The target is small ribosomal subunit protein bS6 from Streptococcus pyogenes serotype M3.

Target sequence: MAKYEILYIIRPNIEEEAKNALVARFDSILTDNGATVVESKDWEKRRLAYEINDFREGLYHIVNLEATDAAALNEFDRLSKINGDILRHMIVKLDA

Starting nanobody, numbered sequentially along its chain: QGQLVESGGGLVQPGGSLRLSCADAGDTFSGYYMAWYRQAPGKERELVARISSGGNTLYADFVKGRFTISRDNAKSTLYLQMNSLKPEDTAMYYCARLEDVDGGPIWDPYWGQGTRVTVSA

The predicted pose of the binder on its target:
């Protein structure tokens, strides 16, 4: 069982209901592929007057999860890359 | 392949300040994303702040402007200036070098040993 953190950025102009559905869908992608979602939460909305190179204005969501293999993480990566509402994602292994 | 060594932790009163340092003994520091994570008792390790090789920063929501991440590539040293500290900031603070050996979607950090920060009245 390894622990992971996923940070992803959702386009800032998404409607609230669509954002909630997207988050729920991507949480389900993780659990349907063998992960346990420990926590899934929004950060406060961040809008910057200027662009920060690796991150842009958007709705930030963070997920803490546990998994025994990479199946859920790979499926998350695959589906997030083709989703037009997800601008960036980063998956980090938290165990040493 | 250097070891990451954190320092600067300690006991501080609420409202106080600490400056954490992380020295990278290796010669690879300048090309990598660097980060501070923390782990409070009974909780998961969580992102505090991240800085790219070019100096671009990202802060976790809970930081709320109280912390500043910085790096000195010439000294291979990462810093975290922590101001207005609160009891909930009590945790082990870890330096991380974010490496992606295979270019895949999952980053597997090289972790330091950690430095303890305790904020209590």
């Amino acid at each position: 069982m390894a622990k992971y953190e996923i940070l992803y950025i959702i386009r800032p102009n998404i409607e609230e209901e669509a954002k909630n559905a997207l988050v729920a869908r991507f949480d389900s992608i993780l659990t349907d592929n063998g992960a346990t979602v420990v926590e899934s939460k929004d950060w406060e909305k961040r809008r910057l007057a200027y662009e920060i190179n690796d991150f842009r204005e958007g709705l930030y969501h963070i997920v803490n999860l546990e998994a025994t293999d990479a199946a859920a993480l790979n499926e998350f990566d695959r589906l997030s890359k083709i989703n037009g509402d997800i601008l960036r994602h980063m998956i980090v292994k938290l165990d040493a | 392949q250097g070891q990451l060594v954190e320092s600067g932790g300690g006991l501080v009163q609420p409202g106080g300040s600490l400056r954490l340092s992380c020295a990278d003994a290796g010669d690879t520091f300048s090309g990598y994303y660097m980060a501070w994570y923390r782990q409070a008792p009974g909780k998961e390790r969580e992102l505090v702040a991240r800085i790219s090789s070019g100096g671009n920063t990202l802060y976790a929501d809970f930081v709320k402007g109280r912390f500043t991440i910085s790096r000195d590539n010439a000294k291979s040293t990462l810093y975290l200036q922590m101001n207005s500290l609160k009891p909930e900031d009590t945790a082990m603070y870890y330096c991380a070098r974010l490496e992606d050996v295979d270019g895949g979607p999952i980053w597997d950090p090289y972790w330091g040993q950690g430095t303890r920060v305790t904020v209590s009245a």

All structures and outcomes described here are computed predictions, not laboratory measurements.

The first replacement, P109->A in the binder's CDR3, is a predicted gain for binding. Proline rests against target V92, whereas alanine forms a backbone hydrogen bond with target K93, plausibly because it has the amide hydrogen that proline lacks. Binder L58 also gains contact with target L7, and binder L98 with target M90 and V92, although a salt bridge to target R46 and packing against target A96 are lost. This mutant becomes the working design.

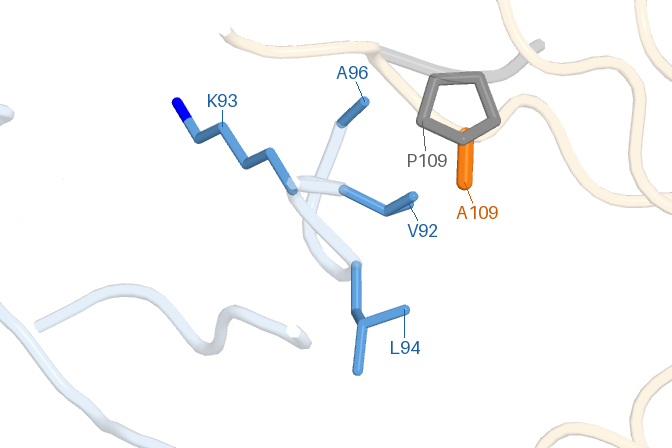
P109->A near target V92, K93, L94 and A96, with the old side chain in gray, the new one in orange and target residues in blue. The close-ups each come from a single predicted structure, whose polar contacts are dashed; the text goes by what most predictions agree on, which may be fewer bonds.

Calculations indicate that Y33->F, in CDR1, is roughly neutral toward complex formation. Both rings lie against target M90, suggesting that the hydroxyl adds little. Tyrosine is retained.

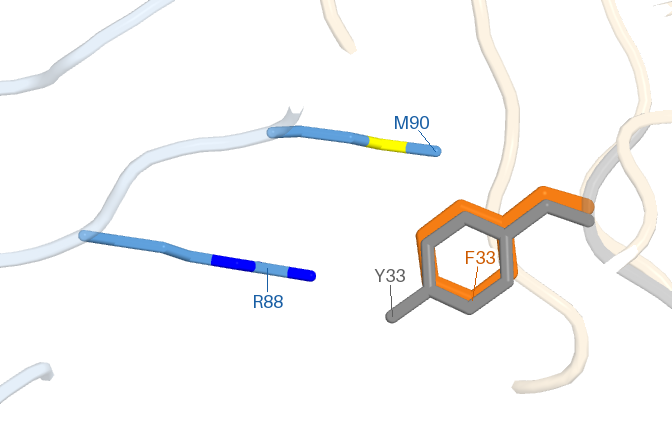
Y33->F beside target R88 and M90.

In the modelled complex, R50->G in CDR2 reduces affinity. Arginine lies against target M90, while glycine keeps no lasting contact with the target. Removing the side chain probably leaves the methionine less well covered.

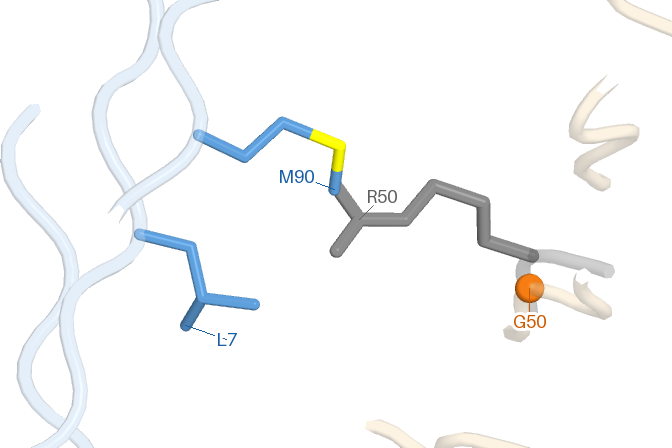
R50->G with target L7 and M90.

Versus the working design, the CDR3 mutant A109->F is predicted to be a far weaker binder. Alanine is bonded through its backbone to target K93, but with phenylalanine the nanobody cannot be placed reliably. There may be no room for a ring where the two backbones come so close.

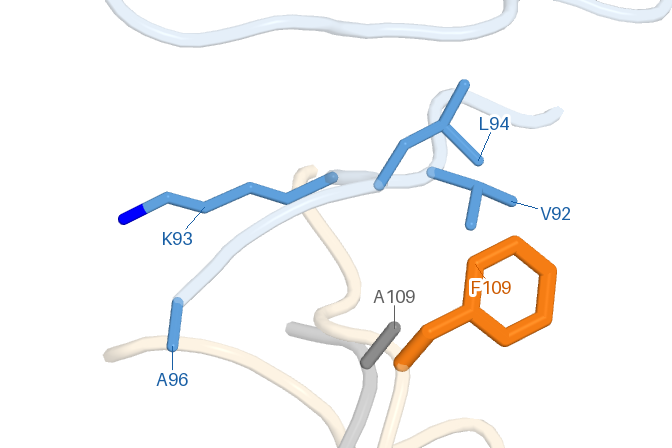
A109->F near target V92, K93, L94 and A96.

The CDR2 mutant L58->F is compared with the working design, and its predicted binding is worse. Leucine touches target L7, W43 and Y60, of which phenylalanine keeps only Y60. A flat ring seems to fit this hydrophobic patch less well than a branched side chain, and a new salt bridge from binder R50 to target E5 does not compensate.

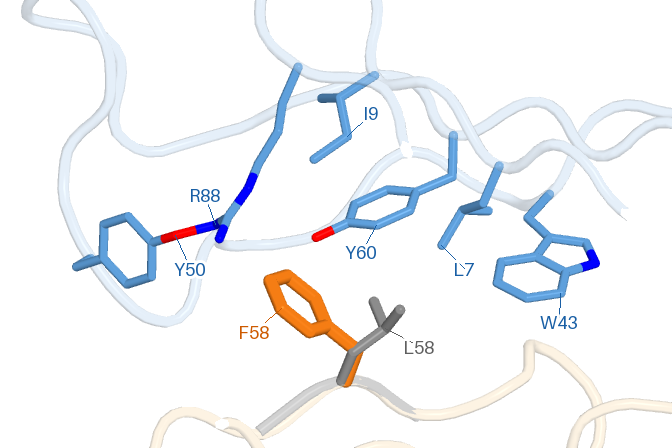
L58->F among target residues including L7, W43 and Y60.

L98->G, in CDR3, is a large predicted loss for binding. Leucine covers M90 and V92 on a target strand, and without it no dependable binding arrangement emerges. This nonpolar cover probably helps to seat the binder, though glycine may also loosen the loop.

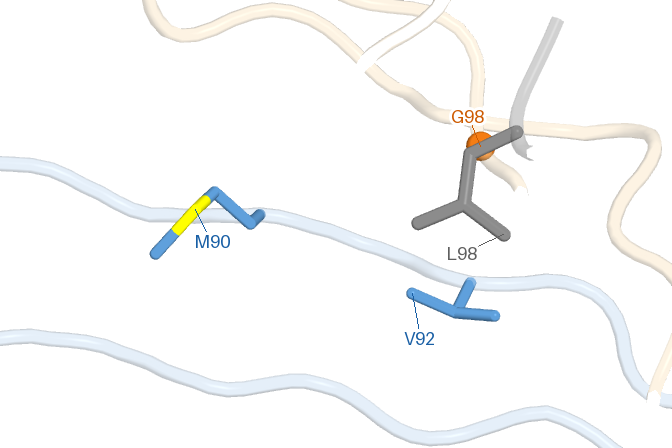
L98->G with target M90 and V92.

Calculations indicate that I106->Y, also in CDR3, strongly disfavors complex formation. Isoleucine nestles among target Y4, L73, I91 and K93. Tyrosine instead hydrogen-bonds to target N74 and the L73 backbone, and lies against D77 and I91. The binder shifts, gaining contacts through its P105 but losing those of its L58 with target L7 and its L98 with target M90. The new polar bonds appear to be a poor exchange for a close hydrophobic fit.

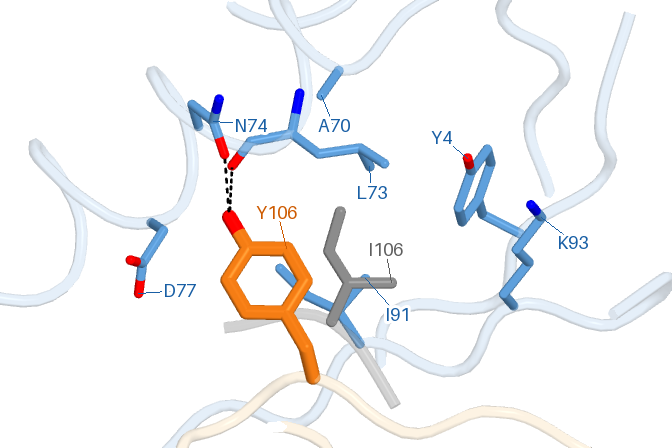
I106->Y among target residues including Y4, L73, N74, D77 and I91.

For the binder in complex with the target, L58->W is expected to lower affinity. Like phenylalanine, tryptophan holds on to target Y60 but gives up L7 and W43, while binder L47 gains packing against target E5. Two aromatic replacements with the same result suggest that shape matters more here than hydrophobic bulk.

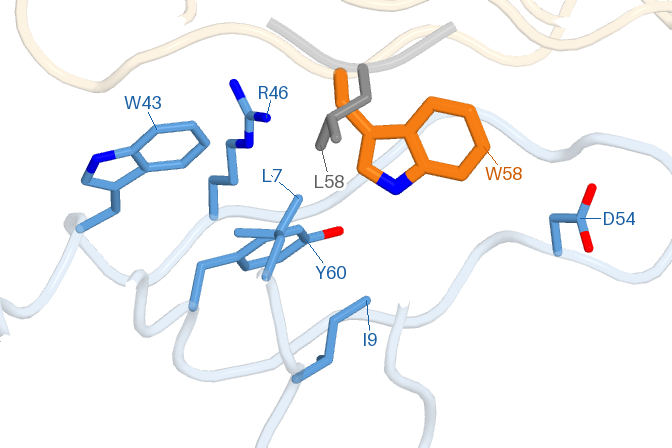
L58->W with nearby target residues, including L7, W43 and Y60.

Against the working design, the I106->L mutant is computed to be much the weaker binder. Leucine keeps target Y4 and I91 but loses L73 and K93. The binder moves, breaking the salt bridge from its K64 to target E44, along with the contacts of its L58 with target L7 and its L98 with target V92. Since the two side chains are isomers, the pocket seems sensitive to where the chain branches.

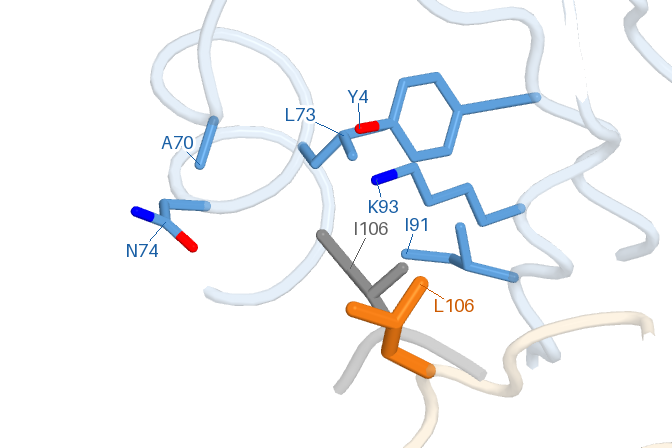
I106->L among target residues including Y4, L73, I91 and K93.

When the CDR3 mutant G104->D is set against the working design, its modelled binding is better. Neither residue makes a persistent target contact, and binder L98 loses touch with target V92, so the contacts do not explain the gain. The replacement is carried forward.

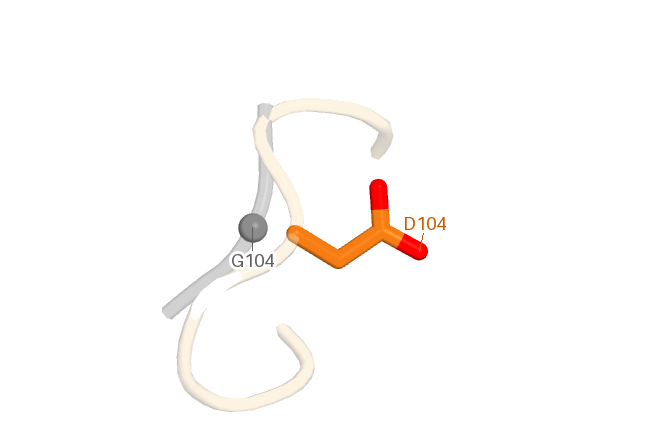
G104->D, with no target residue close enough to be drawn.

Together, N56->M and L58->I in CDR2 and W107->Y and D108->Q in CDR3 are a predicted gain for binding. Position 56 has no stable target contact before or after. Isoleucine at 58 reaches target L7, W43 and Y60, where leucine in the working design meets only L7 and Y60. Tyrosine at 107 preserves tryptophan's packing against target M90 and V92 and its backbone hydrogen bonds with I91 and K93.

Aspartate at 108 only grazes target K93, whereas the longer glutamine, whose amide can donate hydrogen bonds, lies along it and bonds to the backbone of K93 and D95. Binder L47 also gains contact with target W43, and binder L98 recovers target V92. The added contacts plausibly help, but no single replacement can be credited. All four enter the working design.

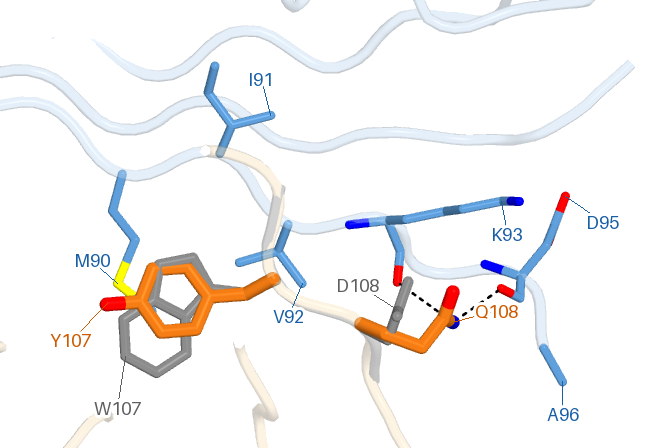
W107->Y and D108->Q beside target M90 to K93, D95 and A96.

Calculations indicate that combining Y33->I, M56->D, P105->T and I106->Y, across all three CDRs, disfavors complex formation. Position 33 still touches target M90, and aspartate at 56 finds target A49. Where proline at 105 rests on target D77, threonine hydrogen-bonds to it, touches H89 and pairs with the I91 backbone. Tyrosine at 106, however, keeps only target L73 and I91, losing Y4 and K93.

Elsewhere, binder L98 parts from target M90 and binder Y107 from target V92, while binder E44 and D61 approach the like charges of target E66 and E44, respectively. Its earlier result makes I106->Y a likely contributor, though this mutant does not isolate it.

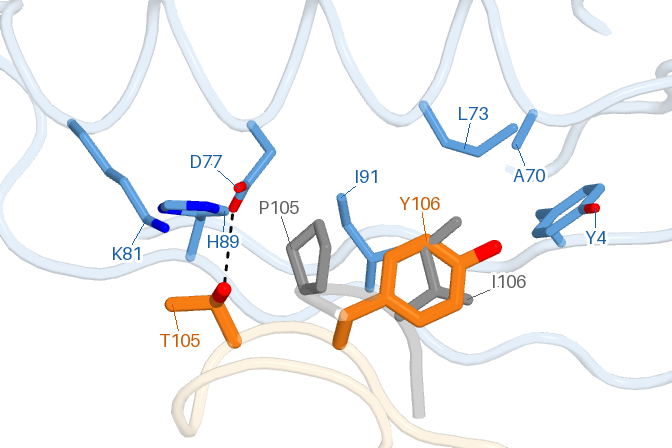
I106->Y and P105->T among target residues including Y4, L73, D77, H89 and I91.

In the modelled complex, the combination of R50->L, M56->S and Y59->Q in CDR2 with P105->K in CDR3 reduces affinity. Arginine at 50 by now forms a salt bridge with target E5 as well as touching M90. Leucine loses both and, like serine at 56, meets target F55. Position 59 stays at the fringe, and lysine at 105 adds a hydrogen bond to target N74 while keeping D77.

The binder shifts, making new bonds to target R88, K41 and W43, but its I58 leaves target L7 and its I106 leaves target Y4 and L73. The lost salt bridge and packing may outweigh the additions, although the four effects cannot be separated.

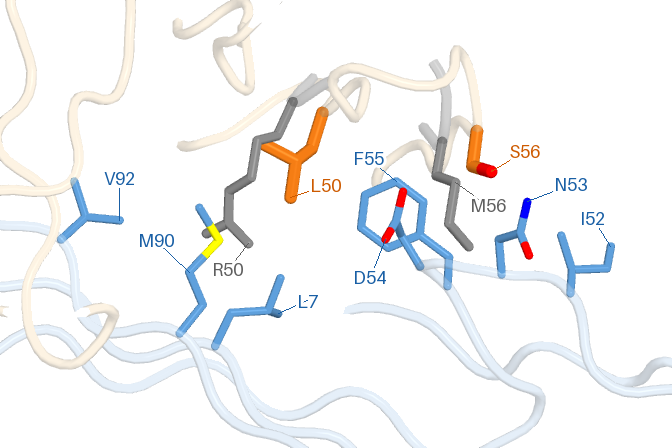
M56->S and R50->L near target residues including L7, F55 and M90.

Versus the working design, the M56->A mutant is predicted to be about an equally good binder. Methionine has no consistent partner, and alanine merely brushes target I52 and D54. Methionine stays, though it seems to contribute little.

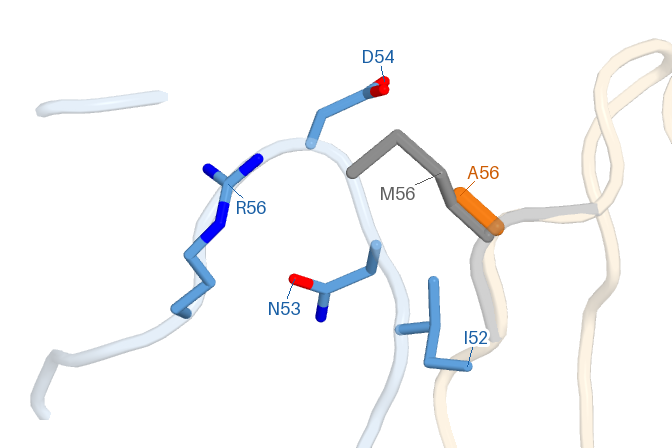
M56->A near target I52, N53, D54 and R56.

Y33->F is assessed again in the current working design, and its computed binding is essentially equivalent. Either ring contacts target M90, so the hydroxyl once more appears dispensable. The working design is unchanged.

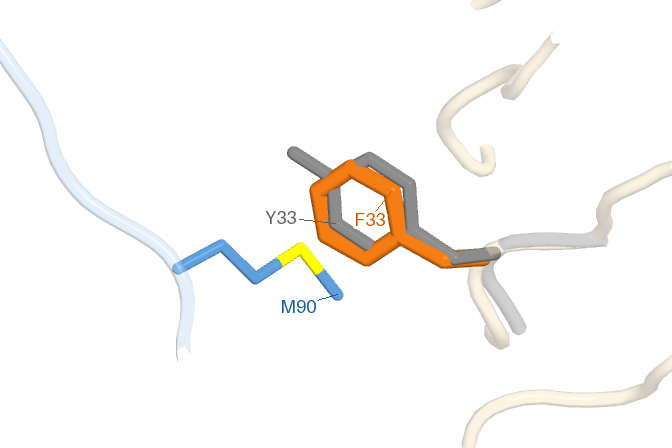
Y33->F beside target M90.

L98->I is approximately binding-neutral in the prediction. Leucine spans target M90 and V92, while isoleucine touches only V92. Taken with the glycine result, this suggests that the position needs nonpolar bulk but allows some variation in shape. Leucine is kept.

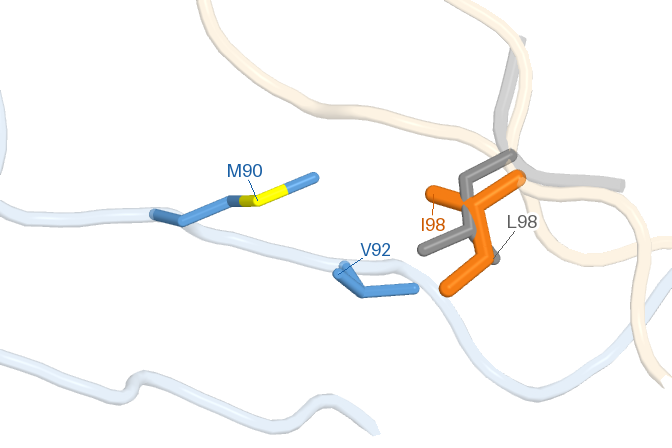
L98->I with target M90 and V92.

Calculations indicate that Y107->D strongly disfavors complex formation. Aspartate keeps the backbone hydrogen bond with target I91, but loses the one with K93 and the ring's packing over M90 and V92. The binder is displaced, separating its Q108 from target K93 and its I58 from target W43. A short, charged side chain is probably ill suited to this nonpolar face of the strand.

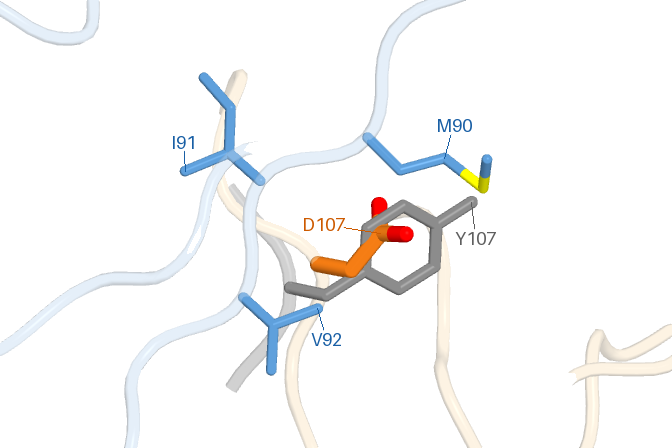
Y107->D beside target M90, I91 and V92.

The best design overall carries N56->M, L58->I, G104->D, W107->Y, D108->Q and P109->A. It is predicted to bind far better than the starting nanobody, and its interface is modelled with confidence.

Final sequence: QGQLVESGGGLVQPGGSLRLSCADAGDTFSGYYMAWYRQAPGKERELVARISSGGMTIYADFVKGRFTISRDNAKSTLYLQMNSLKPEDTAMYYCARLEDVDGDPIYQAYWGQGTRVTVSA

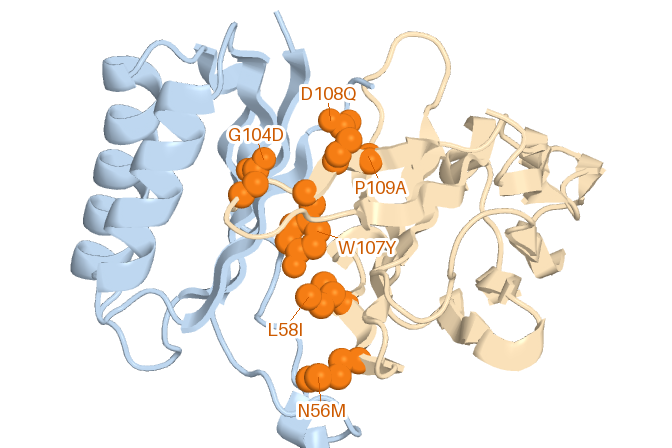
The final complex, with the target in pale blue, the binder in pale orange and side chains that differ from the start as orange spheres.

The predictions favor a binder whose CDR3 pairs with the target strand from M90 to K93 and covers its hydrophobic side chains. This calls for isoleucine at 106 in the pocket lined by target Y4, L73 and I91, an aromatic residue at 107, and leucine or isoleucine at 98. At 109 they favor a small residue with a free backbone amide, such as alanine. Glutamine at 108 extends the hydrogen bonding, though its benefit is not isolated, and aspartate at 104 is favored without an evident contact.

Around this core, the favored design has a branched aliphatic residue at 58 against target L7, W43 and Y60, and arginine at 50 reaching target E5 and M90. Tyrosine or phenylalanine serves at 33, and methionine or alanine at 56. Framework residues, not varied here, complete the surface: binder Y37 and W111 meet target L94, binder L47, A60 and D61 meet target W43, and binder E44 pairs with target K3. The changes to avoid, according to the predictions, are glycine at 50 or 98, aromatic rings at 58 or 109, leucine or tyrosine at 106, and aspartate at 107.